# Fitting a minibinder to a bacterial JAB domain-containing protein

The starting design was a 67-residue minibinder that lay with its second and fourth helices against a bacterial JAB domain-containing protein. Nothing here was measured experimentally; the structures and the effects on binding are all computational predictions.

Target sequence: MNILNNHVKQKIKEHSLNETPRECCGLILDIGGEIEVLRCKNVAKDNKKNFRIDEIDYLNASKRGSIKAYYHSHPHDEVGRFSGADAQVSRAQNIPLIMYSIFHDNFYQLDHE

Starting binder sequence: SADDERLLSEVMEMSRSAADDEELVRRIKARFSARHLAKVRDRILARNPGLKLVIDALVPPALLQQN

Predicted complex (target, then binder):
Amino acid sequence: MNILNNHVKQKIKEHSLNETPRECCGLILDIGGEIEVLRCKNVAKDNKKNFRIDEIDYLNASKRGSIKAYYHSHPHDEVGRFSGADAQVSRAQNIPLIMYSIFHDNFYQLDHE
Amino acid sequence: SADDERLLSEVMEMSRSAADDEELVRRIKARFSARHLAKVRDRILARNPGLKLVIDALVPPALLQQN
Repeated sequence: MNILNNHVKQKIKEHSLNETPRECCGLILDIGGEIEVLRCKNVAKDNKKNFRIDEIDYLNASKRGSIKAYYHSHPHDEVGRFSGADAQVSRAQNIPLIMYSIFHDNFYQLDHE
Repeated sequence: SADDERLLSEVMEMSRSAADDEELVRRIKARFSARHLAKVRDRILARNPGLKLVIDALVPPALLQQN
């Protein structure tokens, strides 16, 4: 199942633009065979450069369905690539990490090993 | 360690006394670091597998980057 379809992309774009200049973050869920985008609060201390999904938002999402991916945005003008921190997030949880670059209007996905 | 045993005991007691999973997440978060929880995670889940969603919320992917 393609988790980064056009509907999902549009939802992530909208969330990203609503949160700028802060990073948005959230989850992509499989709820009974349907892919849903769930916005989460970014509770990182420096939420313009980092993301951390609120623990209660994560808990509630995990009760609704299967977490298929994490997403976040890069609102700053950076080359469209994942940071070392992004790579560590994907490997630690064995779940894809999706990044939307606002400046490039592009999606990037880091798969786990 | 004695700290690990205290964490395990207190988490089990909180799981019995908390009204719901949200309260449980908040109480555990207020009491123990995510790093300490990650260290003891397998032991917690061996004693009560029903805590999986609570513990997973407290040891999120982003937290592993703050080592």

On binder helix 2, Glu22, Val25 and Arg26 gathered around target Ile56, flanked by salt bridges from Asp21 to target Lys63 and from Lys29 to target Glu55. On helix 4, Ala57 rested against target Tyr58 and Leu59, while Pro61 reached target Tyr70 and Val89. Each trial made a change to the incumbent, the best design up to that point, and was judged against it.

## Helix 2 along the target helix

Trial 1, V25M, was predicted to diminish binding. Binder Val25 had sat against target Ile56, and with methionine there the binder could not be placed reliably. A short, branched side chain may suit this spot better than a long, flexible one.

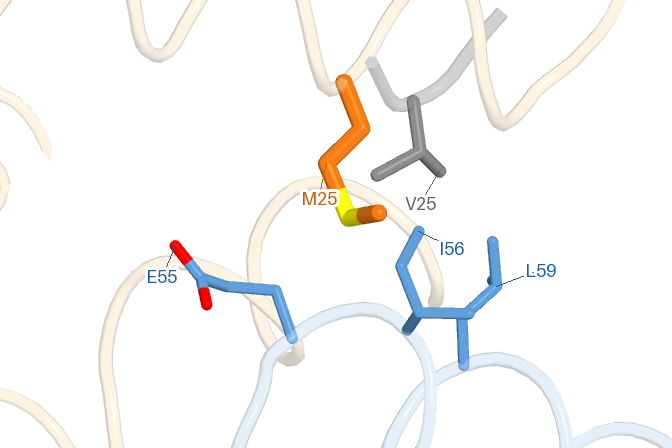
V25M beside target Glu55, Ile56 and Leu59, with the old side chain gray, the new one orange and the target's residues blue. Here and below, any dashes link polar atoms that lie close in one sampled model; only those that persist from model to model count as bonds in the text.

With D21Y in trial 2, predicted affinity fell sharply. The binder's aspartate had touched target Leu59 and formed a salt bridge with Lys63. Tyrosine gave up that charge and added a bulky ring, either of which could explain why no dependable complex emerged.

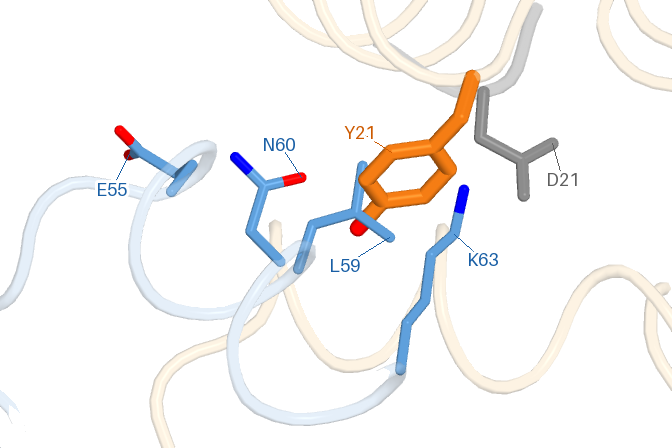
D21Y laid onto the earlier design's pose, with target Glu55, Leu59, Asn60 and Lys63.

In trial 3, K29A was predicted to boost binding, and it became the incumbent. Binder Lys29 had paired with target Glu55 but also lay near the positive charge of target Arg52, whereas alanine made no lasting contact. The binder shifted: Leu64 met target Val89, the Gln66 backbone gained a hydrogen bond to target Asn50, and the Val59 backbone lost its bond to target Gln93. Relief of repulsion, the new seating, or both apparently outweighed the lost salt bridge.

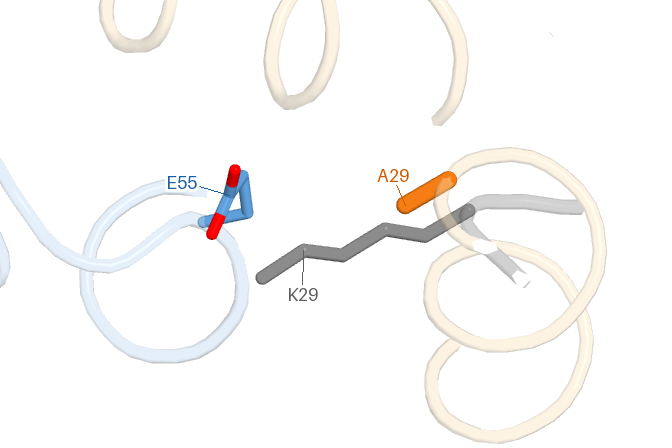
K29A shown with target Glu55.

## Both helices around target Leu59

Trial 4 put A57L into the K29A design, and predicted affinity fell steeply. Binder Ala57 had nestled against target Tyr58 and Leu59, but the leucine variant found no convincing orientation. Hydrophobic neighbours can reward a larger side chain only if there is room, and here there probably was little.

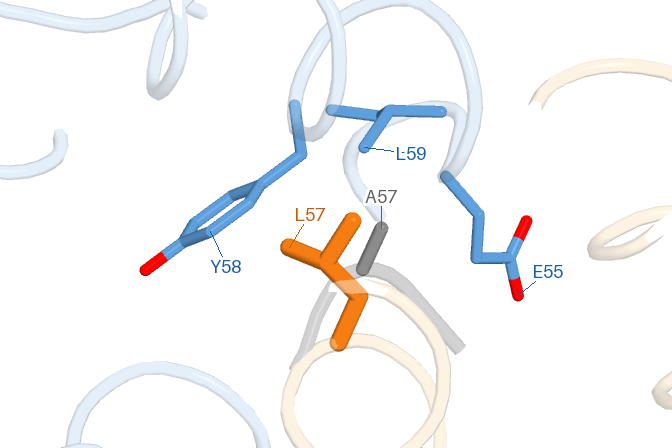
A57L with target Glu55, Tyr58 and Leu59.

A57I, in trial 5, was also predicted to diminish binding greatly. Isoleucine arranges the same bulk differently, yet the alanine's fit against target Tyr58 and Leu59 again gave way to an uncertain complex. That pointed toward size rather than a particular shape.

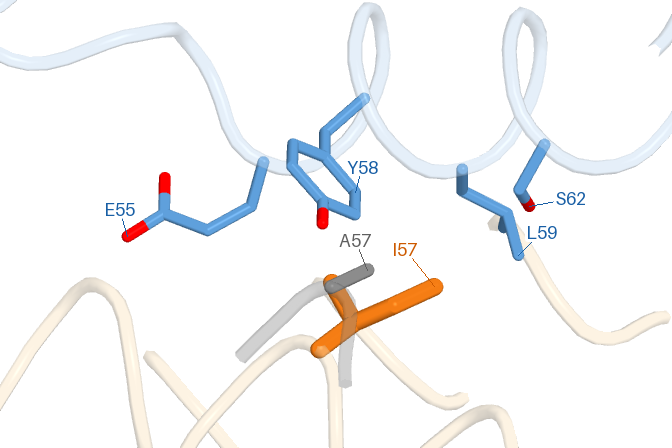
A57I among target Glu55, Tyr58, Leu59 and Ser62.

With L53Y in trial 6, predicted affinity fell. Binder Leu53 had only grazed target Leu59, Ser62 and Lys63. Tyrosine pressed more fully against Ser62 and Lys63, while the hydrogen bond from binder Gln66 to target Asn50 disappeared. More local contact did not make a better design, perhaps because the ring disturbed the seating of the helix.

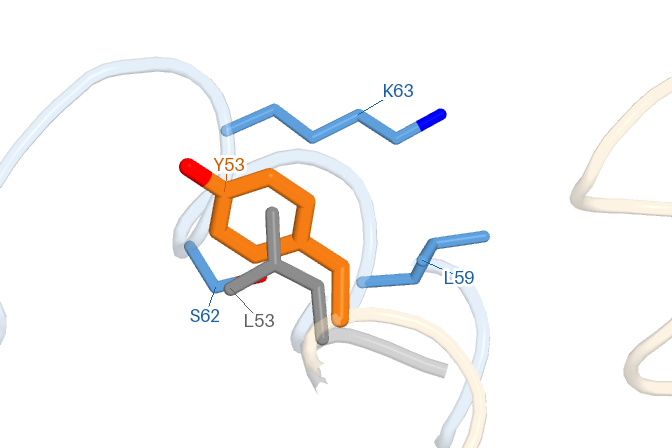
L53Y facing target Leu59, Ser62 and Lys63.

Trial 7, P61S, left predicted affinity essentially unchanged, and the incumbent stayed. In the shifted binder, Pro61 lay against target Ile53 and Tyr58; serine merely brushed target Arg52, and binder Gln66 again lost its bond to target Asn50. The contacts do not explain why these losses cost so little.

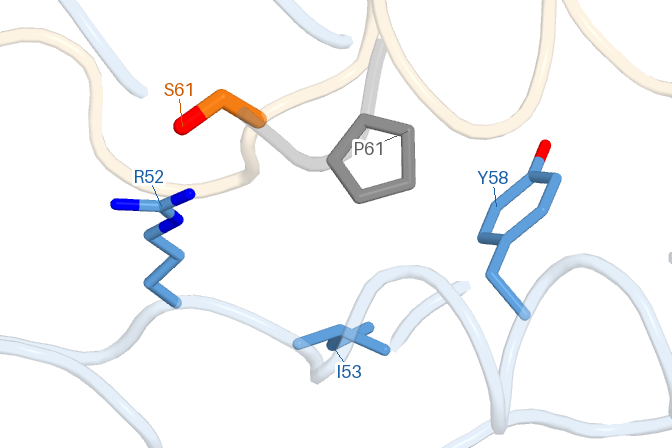
P61S near target Arg52, Ile53 and Tyr58.

A57V followed in trial 8, with a large fall in predicted affinity. Valine is only modestly bigger than the alanine that met target Tyr58 and Leu59, yet the binder's position became unreliable. The space seemed tight indeed, although valine's weaker preference for helices may have contributed.

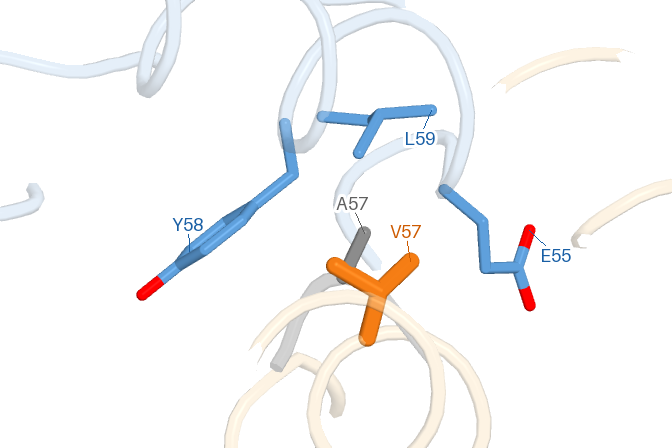
A57V beside target Glu55, Tyr58 and Leu59.

In trial 9, D21I was predicted to diminish binding severely. Isoleucine might have suited target Leu59, but it could not replace the aspartate's salt bridge to target Lys63, and no trustworthy arrangement resulted. Together with D21Y, this suggested a need for a small, negatively charged side chain.

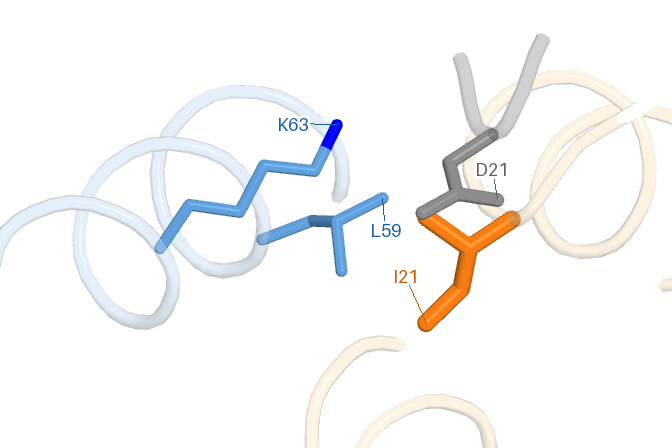
D21I with target Leu59 and Lys63.

Trial 10 introduced R26V, and predicted affinity fell a long way. Binder Arg26 had leaned on target Ile56, whereas the valine variant had no well-defined placement. Arginine's long aliphatic stem can cover a hydrophobic neighbour, and valine may have lacked the reach or supported the helix less well.

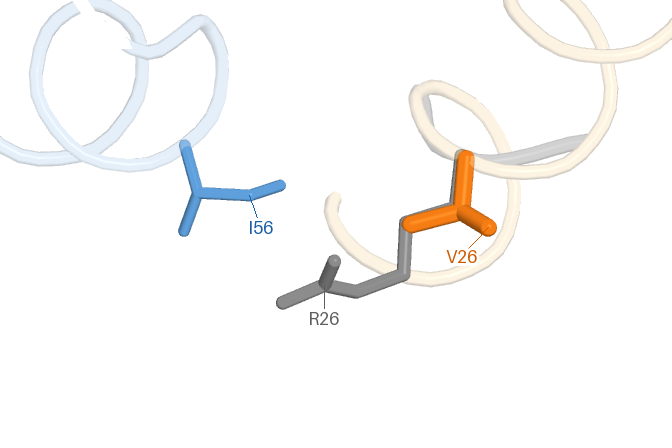
R26V next to target Ile56.

L53H, in trial 11, was predicted to diminish binding. Like leucine, histidine skimmed target Leu59 and Ser62, but it missed Lys63. Binder Val59 and Pro61 recovered their original contacts with target Gln93 and Val89, respectively, and Gln66 let go of target Asn50. Since tyrosine also lost ground, this position seemed to prefer an aliphatic side chain to a polar ring.

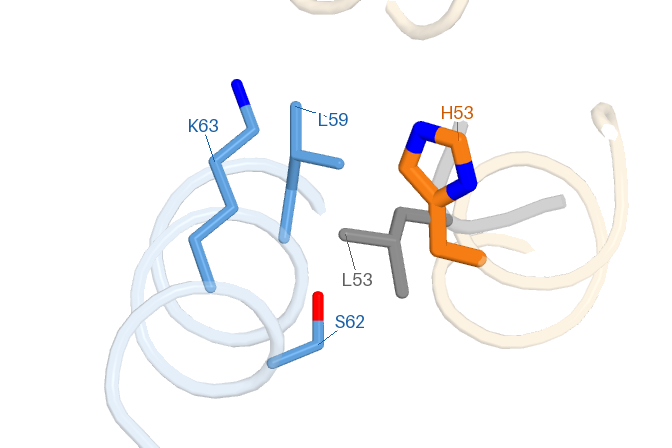
L53H facing target Leu59, Ser62 and Lys63.

With A57E in trial 12, predicted affinity fell heavily. The alanine's contact with target Tyr58 and Leu59 was again replaced by a complex too uncertain to interpret. A charged side chain had now fared like the hydrophobic ones, leaving excess size as the simplest common explanation.

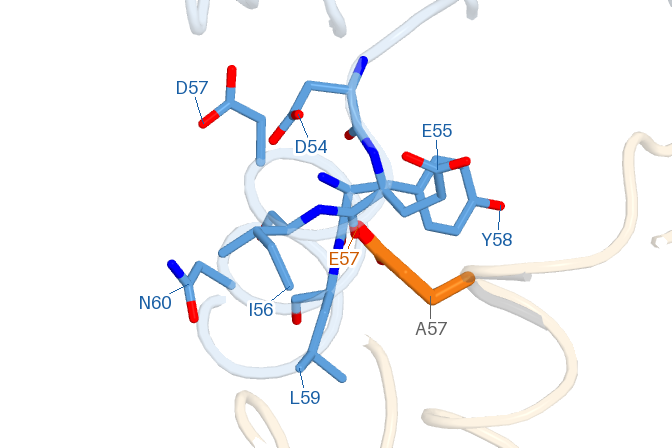
A57E laid onto the earlier design's pose, with target residues Asp54 through Asn60.

## The C-terminal stretch of helix 4

Trial 13, P60W, was predicted to boost binding greatly, and it joined K29A in the incumbent. Binder Pro60 had contacted only target Gln93, whereas tryptophan spanned Tyr58, Ala92 and Gln93. Binder Leu53 also settled against target Lys63 and Gln65 against target Arg52, although the Gln66 bond to target Asn50 was lost. The broad indole probably filled space between two target helices that proline had left open.

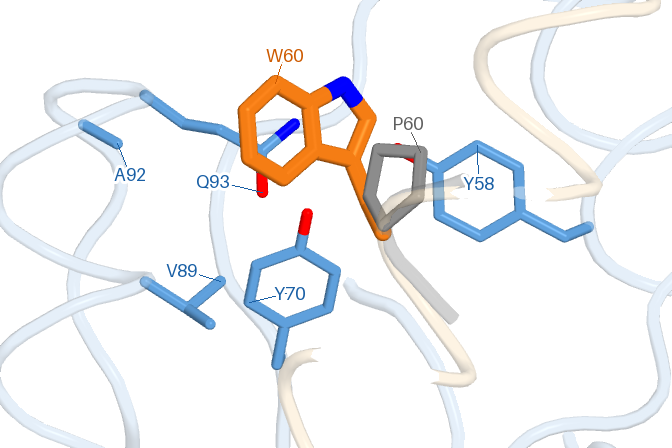
P60W among target Tyr58, Tyr70, Val89, Ala92 and Gln93.

When trial 14 added P61I to K29A/P60W, predicted affinity fell sharply. Isoleucine kept the proline's contact with target Ile53 but traded Tyr58 for Arg52 and Glu55, and binder Leu64 came away from target Tyr70. Serine had been tolerated, albeit before Trp60 arrived, so branched bulk displacing this segment seemed a likelier cause than the loss of proline itself.

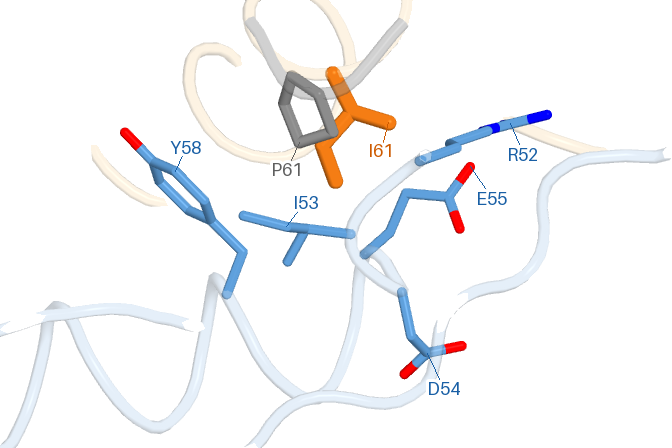
P61I with target Arg52, Ile53, Asp54, Glu55 and Tyr58.

With Q65E in trial 15, predicted affinity rose, making K29A/P60W/Q65E the incumbent. The binder's glutamine already lay against target Arg52, and glutamate preserved that contact while adding a salt bridge. The two side chains are nearly the same shape, so the complementary charge was the likely source of the gain.

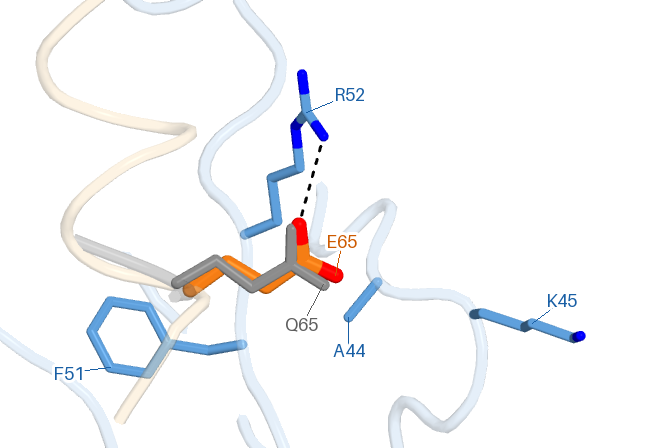
Q65E near target Ala44, Lys45, Phe51 and Arg52.

In trial 16, L64M was predicted to diminish binding. Binder Leu64 occupied a hydrophobic patch formed by target Phe51, Tyr70, Val89 and Leu97. Methionine lost Leu97 while keeping the rest, and a new hydrogen bond from binder Glu65 to the backbone of target Lys45 did not compensate. Leucine's forked end probably filled the patch better.

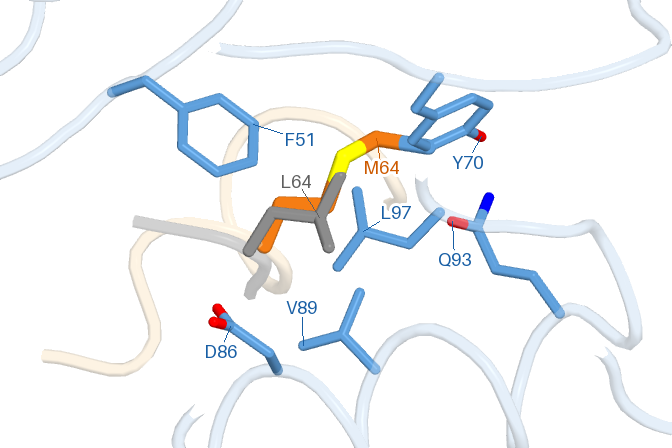
L64M among target Phe51, Tyr70, Asp86, Val89, Gln93 and Leu97.

## The edges near target Ile56 and Asn50

Trial 17, E22D, brought a fall in predicted affinity. Aspartate still touched target Ile56, as glutamate had, but binder Asp21 lost its contact with target Leu59, and binder Leu64 parted from target Leu97. Shortening the side chain by a single methylene may have altered the seating of both helices.

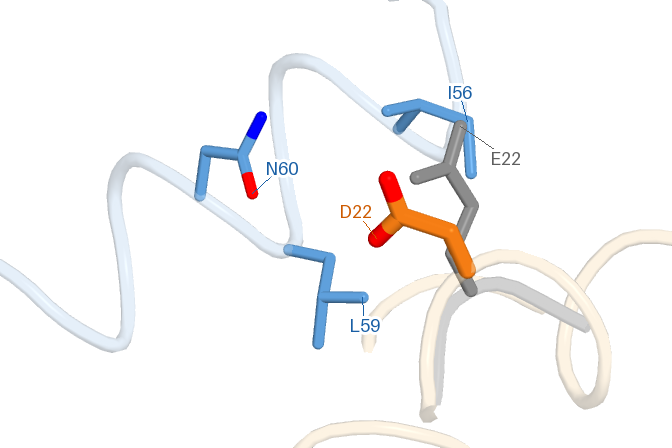
E22D beside target Ile56, Leu59 and Asn60.

Q66A, in trial 18, was predicted to diminish binding. The binder's glutamine had made only glancing contact with target Ala85, and alanine sat just as lightly near target Asn50 and Phe51. Such faint contacts offer no clear reason for the result.

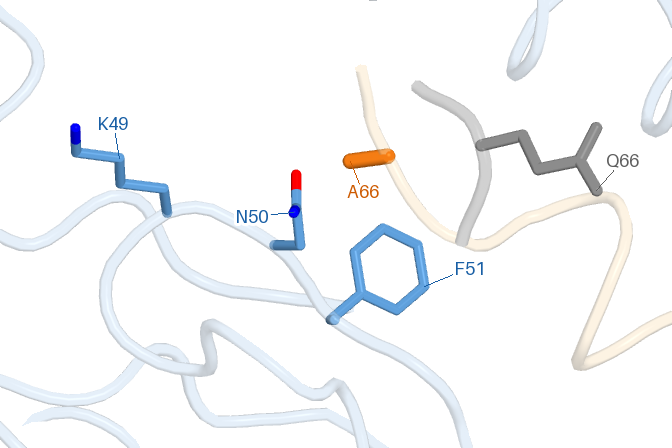
Q66A with the old binder laid onto the new pose, near target Lys49, Asn50 and Phe51.

## The interface as a whole

The best design was K29A/P60W/Q65E, with a confidently modelled interface and a predicted affinity far above that of the start.

Final binder sequence: SADDERLLSEVMEMSRSAADDEELVRRIAARFSARHLAKVRDRILARNPGLKLVIDALVWPALLEQN

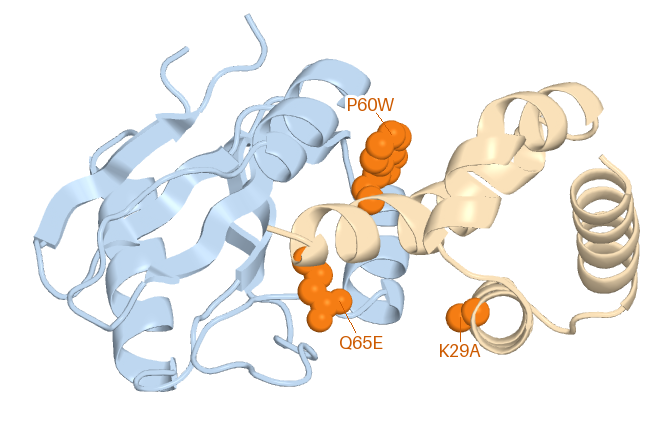
The whole final complex, with the target pale blue, the binder pale orange and the side chains changed by K29A/P60W/Q65E as orange spheres.

On binder helix 2, the predictions favored aspartate at position 21 to pair with target Lys63, and Glu22, Val25 and Arg26 around target Ile56, where even a shorter acid was a setback. At position 29 they preferred a small, neutral residue to a lysine close to target Arg52.

On helix 4, they favored alanine at 57 against target Tyr58 and Leu59, and a large aromatic at 60, where tryptophan ultimately touched target Tyr58, Val89, Ala92 and Gln93. Leucine suited position 64, in the hydrophobic patch that includes target Leu97, and glutamate suited position 65, opposite target Arg52. Position 53 did better with leucine than with either ring tried, and position 61 accepted proline or, in an earlier background, serine.

The predictions weighed most strongly against enlarging binder Ala57, replacing Asp21 with a bulky neutral residue, shortening Arg26 to valine or putting isoleucine at 61. Overall they favored matching the target's positive charges with acids and adding bulk only where there appeared to be space for it.